Target, a plant bHLH transcription factor ACT-like domain-containing protein from Miscanthus lutarioriparius: MQVTVETLGVQGSFLVNVFSDKSCPGLLVSVLEAFDELGLSVLQATASCADSFRLEAVGGENVADNVDEHVVKQAVLQAVRNCSESGSEQDEE
Baseline binder, a nanobody: DVQLQASGGGSVQAGGSLRLSCVASQNISLFSSIGWYRQVPGSQRERVALIIRRFIVYAGSVEGRFTISRDNAKNSIYLQMNNLKPEDSAVYYCRAGSDGDYWGQGTQVTVSS

Computed backbone of the complex, before any changes:
Amino acid sequence: MQVTVETLGVQGSFLVNVFSDKSCPGLLVSVLEAFDELGLSVLQATASCADSFRLEAVGGENVADNVDEHVVKQAVLQAVRNCSESGSEQDEE
Amino acid sequence: DVQLQASGGGSVQAGGSLRLSCVASQNISLFSSIGWYRQVPGSQRERVALIIRRFIVYAGSVEGRFTISRDNAKNSIYLQMNNLKPEDSAVYYCRAGSDGDYWGQGTQVTVSS
């Protein structure tokens, strides 16, 4: 499981790459939902979902000042981990 | 208008623990973002811990030692600080909101070696 996040330009757009050697149902949706919860608009996305999962996405525009590369990376990592545990959703919140 | 009152700071020796509390005048469940920041005089305020929606994020320097939590019934935000180091000495501020948002007055934490 690998997640990388890079800042693009000065406006705080982010290039997000996700790779998992295990694909799971709804993994793409989980990552895109994380973008939405962070207030990031998805500007581009390319995904490959077979035996493994790869996503390259660009998200940004009007990003809140409390969202940076570290926040985006941690949110995406948490989203991916939760998907891997998809059959075990529980009220931890 | 939301008011936040931070408390729980103090002096402690390195390796010690403190628990910070922040009480809000309004229901904190209304905010998608809550967090703790800290500032040393002459430096920029830095993010220590953040809850944003379902995600929890820590500064690398405190990960594994600090834990942020919330209690919506008590309108309170907490920061449990364990294994404190002198470099953790700062004024700690709680924050609610994502866009301009509300800040507490701050509570001083001093860690002596």

The site on the target combines helix faces with one loop. The helices supply Ala34, Glu37, Leu38, His70, Val71, Gln74, Ala75 and Gln78; the loop runs from Ala64 to Asp68. So the surface is greasy in places, with acidic residues (Glu37, Asp65, Asp68) around it. The binder meets it mainly through its second loop, CDR2, where Phe55 lies against the helices and Arg54 forms a salt bridge with Glu37. Arg47 and Arg95 pair with Asp68 and Asp65. Binder residues are numbered straight along the chain, not by an antibody scheme. Every structure and every binding outcome below comes from a model; none is measured.

Problem: Three edits go in together: serine in place of Leu30, valine in place of Ile34 and serine in place of Asp101. In the baseline, Leu30 and Ile34 (CDR1) have no steady contact with the target, while Asp101 (CDR3) sits near the target's Asp65, negative beside negative. Does this mutant weaken or strengthen the predicted association of the binder with the target?

Solution: It strengthens it, by a plain margin in the model, and the mutant becomes the baseline. None of the three new residues touches the target steadily. Relief of the repulsion at Asp65 is a plausible reason, but the edits are not tested apart.

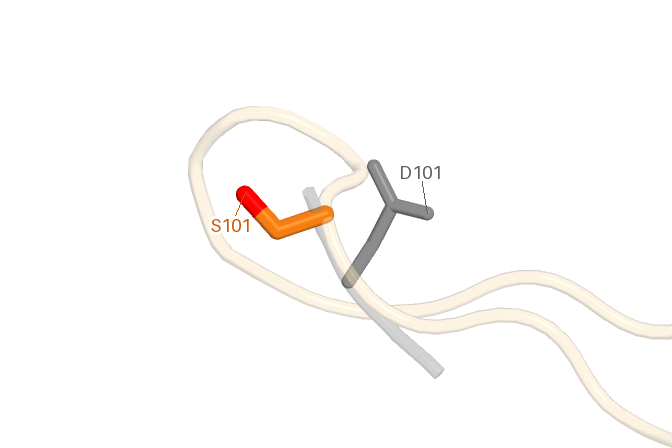
Serine in place of Asp101, with the old side chain in gray and the new one in orange; no target residue is close enough to be drawn. Throughout, dashed lines are the polar contacts of just the one model drawn; the text follows the consensus of the predictions, so the two can differ.

Problem: Phe55, in CDR2, lies against the target's Ala34, Glu37, Ala75 and Gln78. Had the designers chosen leucine in place of Phe55, would the binder be expected to hold the target more firmly?

Solution: No, far less firmly, by prediction, and the baseline stands. The model cannot place the mutant reliably, so there are no new contacts to read. Leucine is greasy but not aromatic, which suggests that greasiness alone is not enough here.

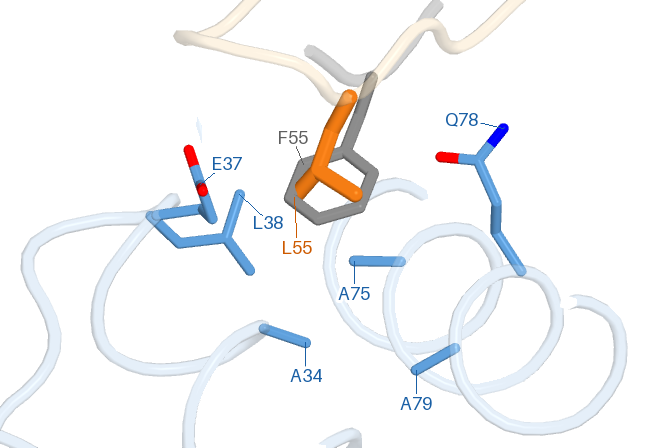
Leucine in place of Phe55, near the target's Ala34, Glu37, Leu38, Ala75, Gln78 and Ala79.

Problem: Consider tryptophan in place of Arg53, tyrosine in place of Phe55 and glycine in place of Arg95, all at once. Arg53 rests on the target's Glu37, Phe55 covers the helix patch, and Arg95 forms a salt bridge with Asp65. Does the mutant raise, lower or preserve predicted binding?

Solution: It lowers it greatly, and the baseline is kept. Trp53 still meets Glu37 and hydrogen-bonds to its backbone; Tyr55 keeps the contacts of Phe55 and adds a hydrogen bond to Glu37. Gly95, however, reaches nothing. The lost salt bridge may be to blame, though the trial cannot separate the three edits.

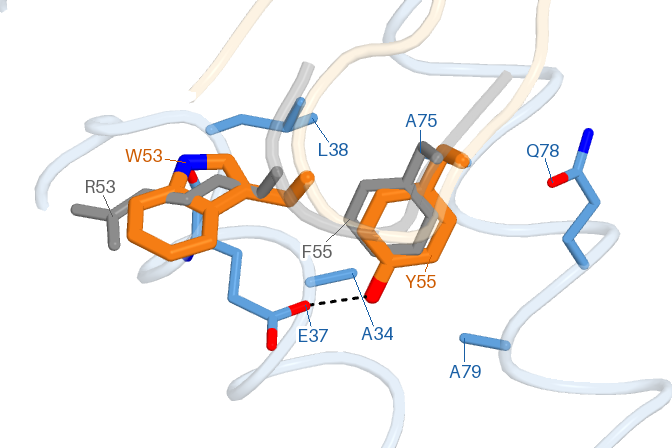
Tryptophan in place of Arg53 and tyrosine in place of Phe55, near the target's Ala34, Glu37, Leu38, Ala75, Gln78 and Ala79.

Problem: Ser33, in CDR1, hydrogen-bonds to the target's Asn66. Is there any predicted binding benefit from isoleucine in place of Ser33?

Solution: None. It's a severe liability in the model, and the baseline does not change. Ile33 only grazes Asn66, and Leu50 of the binder loses its contact with the target's Val71. Isoleucine is much larger than serine, and that bulk may be what the spot resists.

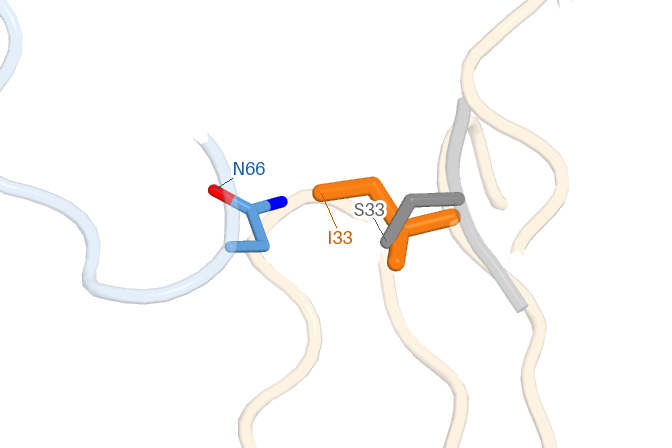
Isoleucine in place of Ser33, beside the target's Asn66.

Problem: Arg54 contacts the target's Glu37 and forms a salt bridge with it, Tyr58 hydrogen-bonds through its backbone to His70, and Asp99 lightly touches Ala64. If a mutant carries lysine in place of Arg54, leucine in place of Tyr58 and tryptophan in place of Asp99, is it expected to lose grip on the target?

Solution: Yes, its predicted grip loosens badly, and the baseline remains. The model gives no trustworthy placement for any of the three new residues, so the contacts explain nothing, and no single edit can be blamed.

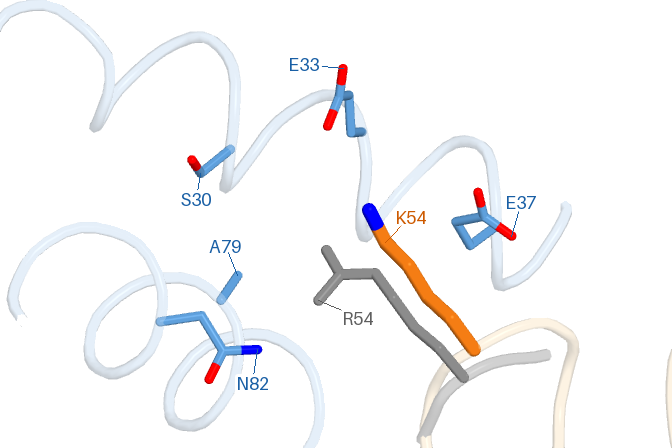
Lysine in place of Arg54, near the target's Ser30, Glu33, Glu37, Ala79 and Asn82.

Problem: Tyrosine replaces Leu50, tyrosine replaces Phe55 and phenylalanine replaces Tyr58. Leu50 touches the target's Val71, Phe55 covers the helix patch, and the backbone of Tyr58 bonds to His70. Does this mutant weaken or strengthen the modelled association?

Solution: It weakens it, by a wide margin, so the baseline holds. Tyr50 leaves Val71 and instead touches and hydrogen-bonds to Asn66. Tyr55 keeps the old contacts and gains a hydrogen bond to Glu37. Phe58 keeps its bond to His70, as a backbone bond can survive a side-chain edit. These contacts look healthy and do not explain the fall.

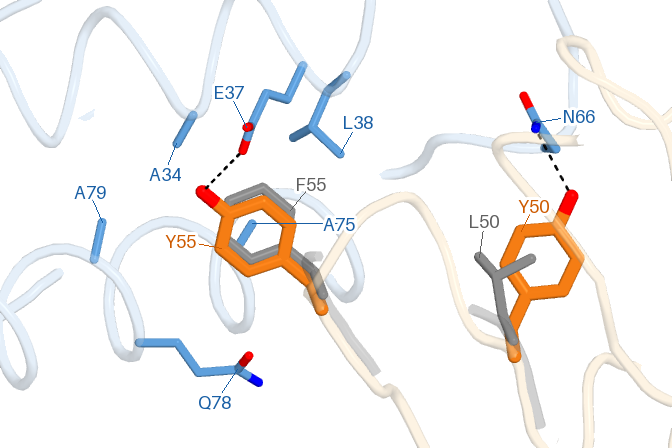
Tyrosine in place of Leu50 and of Phe55, near the target's Ala34, Glu37, Leu38, Asn66, Ala75, Gln78 and Ala79.

Problem: Ser32, in CDR1, has no steady contact with the target. Had the designers chosen phenylalanine in place of Ser32, would the binder be predicted to hold on more firmly?

Solution: Yes, plainly more firmly, and the mutant becomes the baseline. Phe32 lies against the target's Leu38 and Ala64. Nearby, Ile52 now reaches Val71 and the side chain of Arg53 bonds to the backbone of Glu37, while Leu50 lets go of Val71. The likely reason is simple: a greasy ring now covers greasy target surface that serine left alone.

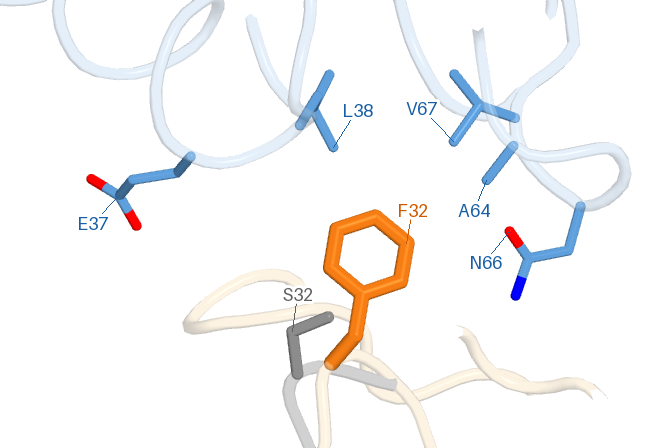
Phenylalanine in place of Ser32, near the target's Glu37, Leu38, Ala64, Asn66 and Val67.

Problem: Consider tryptophan in place of Phe55, which in this baseline touches the target's Ala34, Glu37, Leu38, Ala75 and Gln78. Does it raise, lower or preserve computed binding?

Solution: It lowers it sharply, and the baseline stays put. Trp55 keeps every one of those contacts, adds Ala79 and hydrogen-bonds to Glu37. Even so, Ile52 loses Val71 and Arg53 loses its bond to the backbone of Glu37. The larger ring may disturb its neighbors; its own contacts do not account for the result.

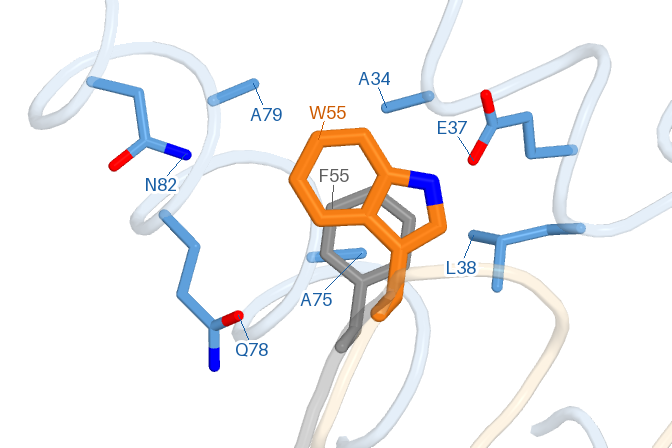
Tryptophan in place of Phe55, near the target's Ala34, Glu37, Leu38, Ala75, Gln78, Ala79 and Asn82.

Problem: Phe32 rests on the target's Leu38 and Ala64. Is there any expected binding benefit from leucine in place of Phe32?

Solution: None. The model scores it as a heavy liability, and the baseline is unchanged. Leu32 makes no steady contact, and Ile52 loses Val71 as well. Leucine is smaller and has no ring, so it probably cannot cover the same surface.

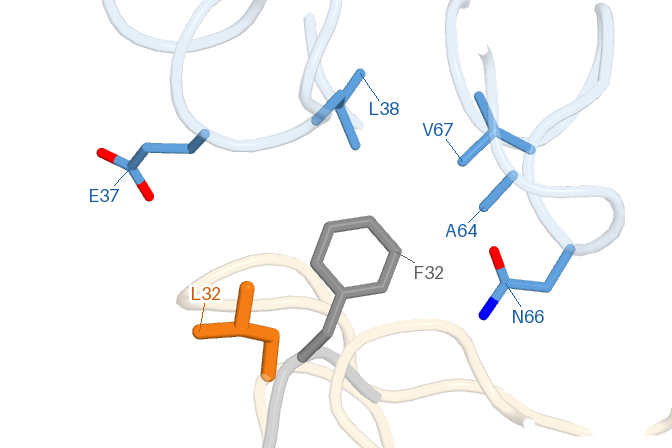
Leucine in place of Phe32, near the target's Glu37, Leu38, Ala64, Asn66 and Val67.

Problem: Ser33 still hydrogen-bonds to the target's Asn66. If alanine takes the place of Ser33, is the mutant predicted to lose grip on the target?

Solution: No, its predicted grip stays about the same, and the edit is not carried forward. Ala33 merely brushes Asn66, and the hydrogen bond is gone. That bond therefore seems to add little, while alanine, like serine, is small enough for the spot.

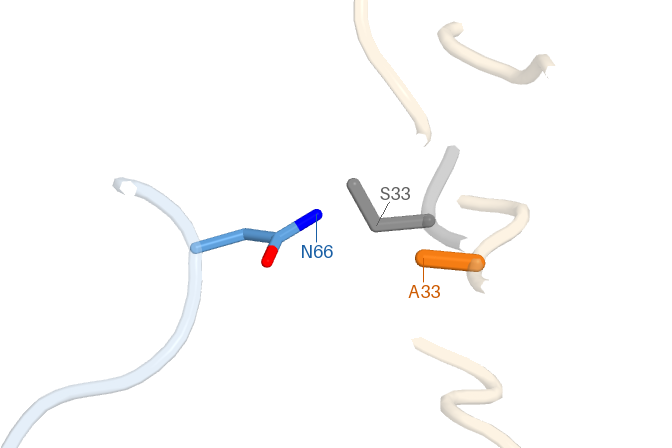
Alanine in place of Ser33, beside the target's Asn66.

Problem: Threonine in place of Ser33 keeps a hydroxyl group and adds a methyl. The baseline serine bonds to the target's Asn66. Does this mutant weaken or strengthen the predicted association?

Solution: It weakens it greatly, and the baseline stands. Thr33 has only slight contact with Asn66, without the hydrogen bond. Phe32 loses both Leu38 and Ala64, and Ile52 loses Val71. Added bulk at 33 may push the neighboring Phe32 out of place.

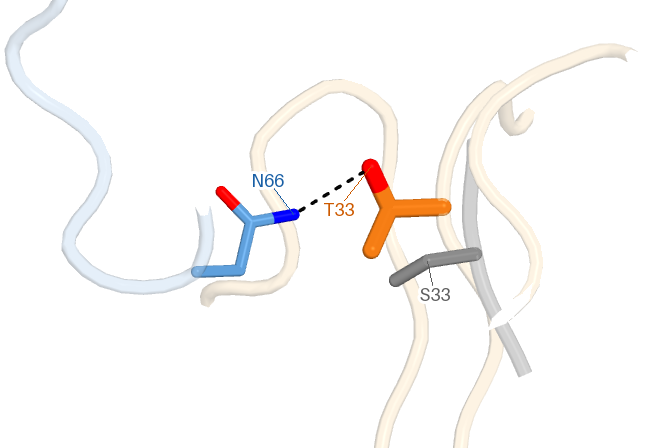
Threonine in place of Ser33, beside the target's Asn66.

Problem: Three edits combine: arginine in place of Phe32, lysine in place of Arg54 and aspartate in place of Arg95. Phe32 covers the target's Leu38 and Ala64, Arg54 pairs with Glu37, and Arg95 pairs with Asp65. Had the designers chosen this mutant, would the model expect a firmer hold?

Solution: No, a plainly weaker one, and the baseline is retained. Arg32 bonds to the backbone of Asp36 and Glu37 but gives up the greasy contacts. Lys54 keeps the salt bridge to Glu37. Asp95 has no steady contact, and its negative charge cannot pair with Asp65 as arginine's positive one does. That swap may contribute, but the edits are not isolated.

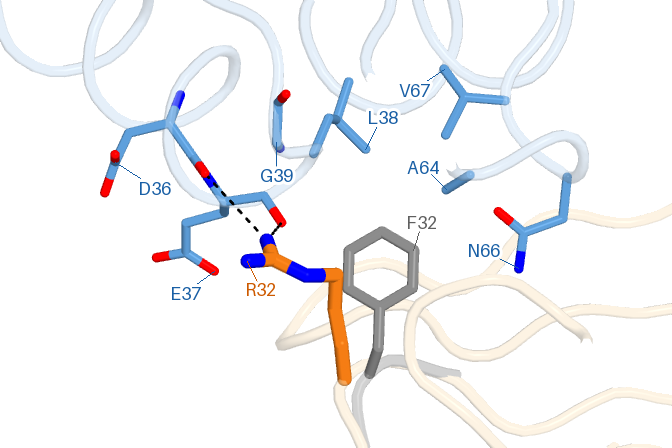
Arginine in place of Phe32, near the target's Asp36, Glu37, Leu38, Gly39, Ala64, Asn66 and Val67.

Problem: Consider lysine in place of Arg53, whose side chain touches the target's Glu37 and bonds to its backbone. Does it raise, lower or preserve predicted binding?

Solution: It roughly preserves it, so the baseline does not move. Lys53 still lies against Glu37 but lacks the hydrogen bond. Both side chains are long and positive, which probably suffices beside an acidic residue.

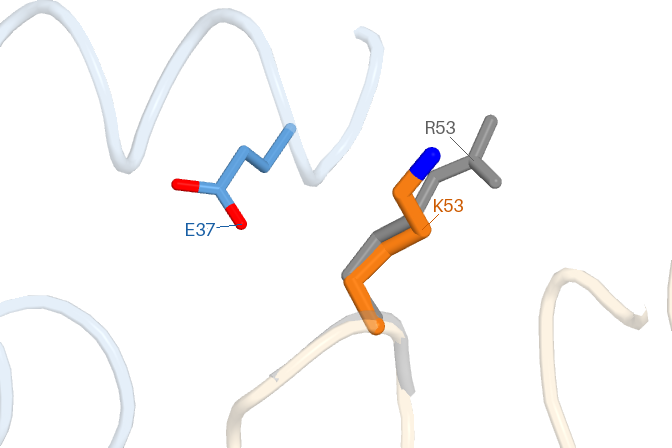
Lysine in place of Arg53, beside the target's Glu37.

Problem: Gly100, in CDR3, has no steady contact with the target. Is there any binding benefit predicted from asparagine in place of Gly100?

Solution: Yes, a plain predicted benefit, and the mutant becomes the baseline. Asn100 itself touches nothing steadily. Its neighbor Asp99 now lies against the target's Asp65 and bonds to its backbone, despite the two like charges. The edit may act indirectly, by favoring a loop shape that brings Asp99 in.

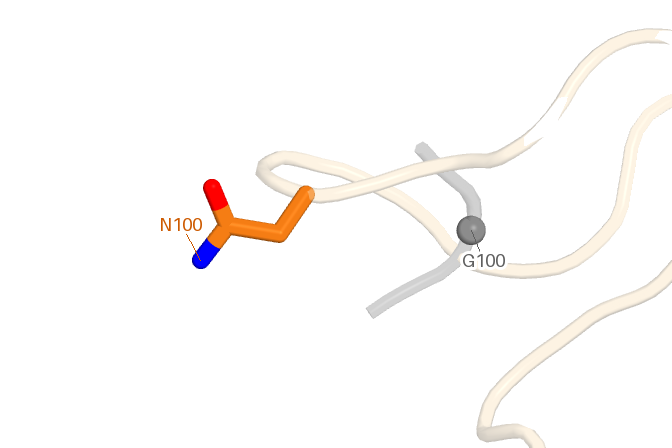
Asparagine in place of Gly100, with the old binder laid onto the new pose; no target residue is close enough to be drawn.

Problem: Asp99 now touches the target's Asp65 and hydrogen-bonds to its backbone. If tyrosine takes the place of Asp99, is the mutant expected to lose grip?

Solution: Yes, its modelled grip loosens severely, and the baseline is kept. Tyr99 bonds to the backbone of Asn62 and touches Asn62 and Ala64, but the contacts with Asp65 vanish and Ile52 loses Val71. The bulkier ring probably cannot settle where aspartate does.

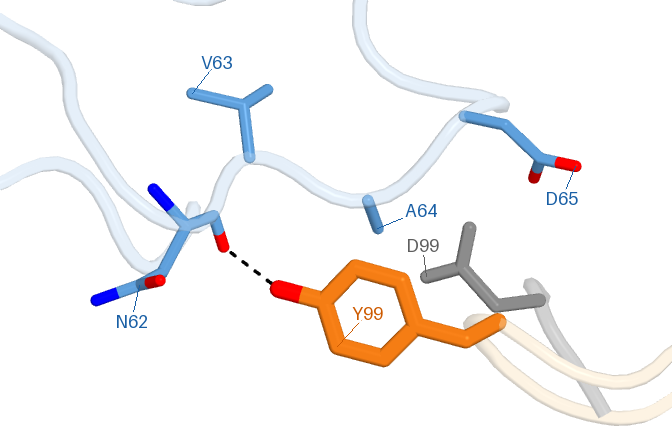
Tyrosine in place of Asp99, near the target's Asn62, Val63, Ala64 and Asp65.

Problem: Leu50, in CDR2, makes only light contact with the target's Asn66 and Val71. Does glycine in place of Leu50 weaken or strengthen the computed association?

Solution: It weakens it greatly, and the baseline holds. Gly50 touches nothing steadily, and Asp99 loses its contacts with Asp65. Arg95 gains contact with Asn66, without rescuing the prediction. Glycine has no side chain to fill the space leucine leaves, which may unsettle the surroundings.

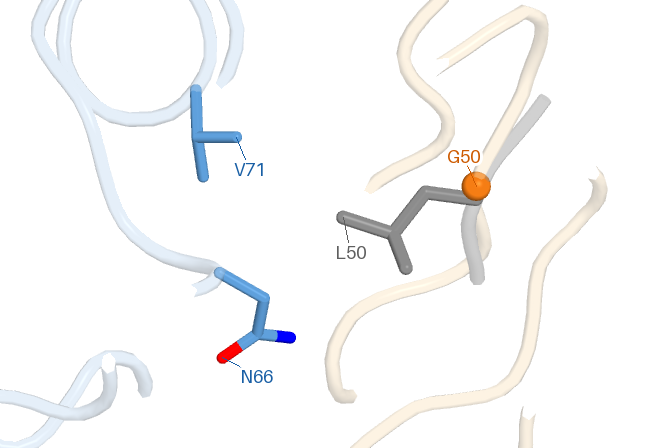
Glycine in place of Leu50, near the target's Asn66 and Val71.

Problem: Gly97, in CDR3, just grazes the target's Asn66. Had the designers chosen glutamine in place of Gly97, would the binder be predicted to hold on more firmly?

Solution: No, about as firmly as before, and the edit is not adopted. Gln97 hydrogen-bonds to both Asp65 and Asn66, but Asp99 loses its contacts with Asp65. The gain and the loss may roughly cancel.

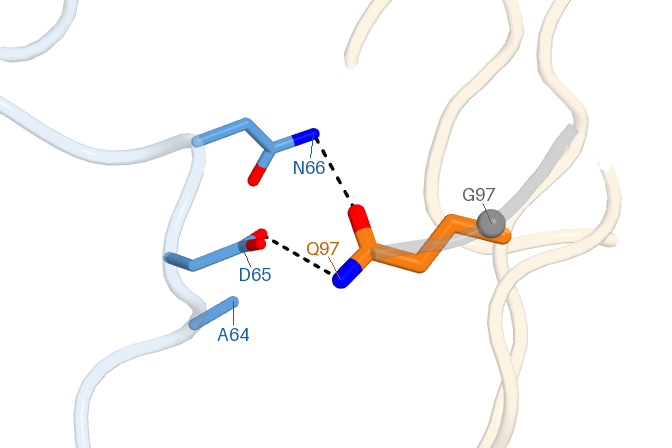
Glutamine in place of Gly97, near the target's Ala64, Asp65 and Asn66.

The best design overall is the mutant with asparagine at 100, which also carries Ser30, Phe32, Val34 and Ser101. Its predicted binding is far better than the starting design's: DVQLQASGGGSVQAGGSLRLSCVASQNISSFFSVGWYRQVPGSQRERVALIIRRFIVYAGSVEGRFTISRDNAKNSIYLQMNNLKPEDSAVYYCRAGSDNSYWGQGTQVTVSS

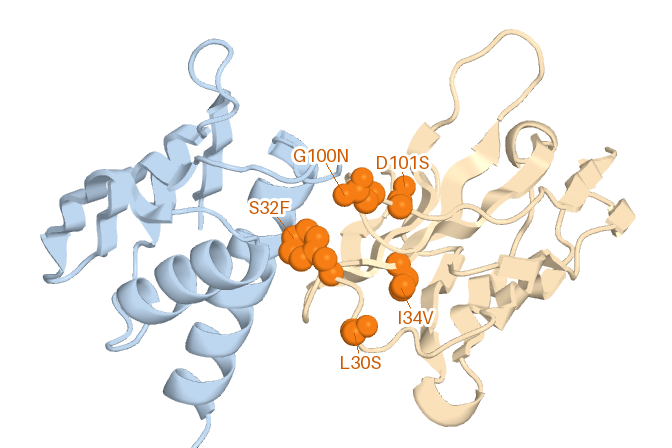
The whole final complex, with the target in pale blue, the binder in pale orange and the side chains that differ from the start as orange spheres.

What does this target want from a binder? The predictions favor an aromatic, greasy anchor at two positions. At 55, phenylalanine sits on the helix patch around Ala34, Leu38 and Ala75; leucine and tryptophan each fail alone, and tyrosine appears only in failing combinations. At 32, phenylalanine covers Leu38 and Ala64, where serine and leucine do not. Position 33 needs a small side chain: serine and alanine serve equally, while threonine and isoleucine do badly. Leucine suits position 50, where glycine fails.

Around this core, positive side chains suit the acidic residues. Arginine or lysine works at 53, beside Glu37. Arginine at 54 and 95 pairs with Glu37 and Asp65, though edits there are tried only in company, so their separate worth is unsettled. In CDR3, asparagine at 100 helps, and aspartate at 99 outdoes tyrosine. The predictions advise against bulk at 33 and against trusting new contacts alone: several mutants gain hydrogen bonds and are still predicted to bind far worse.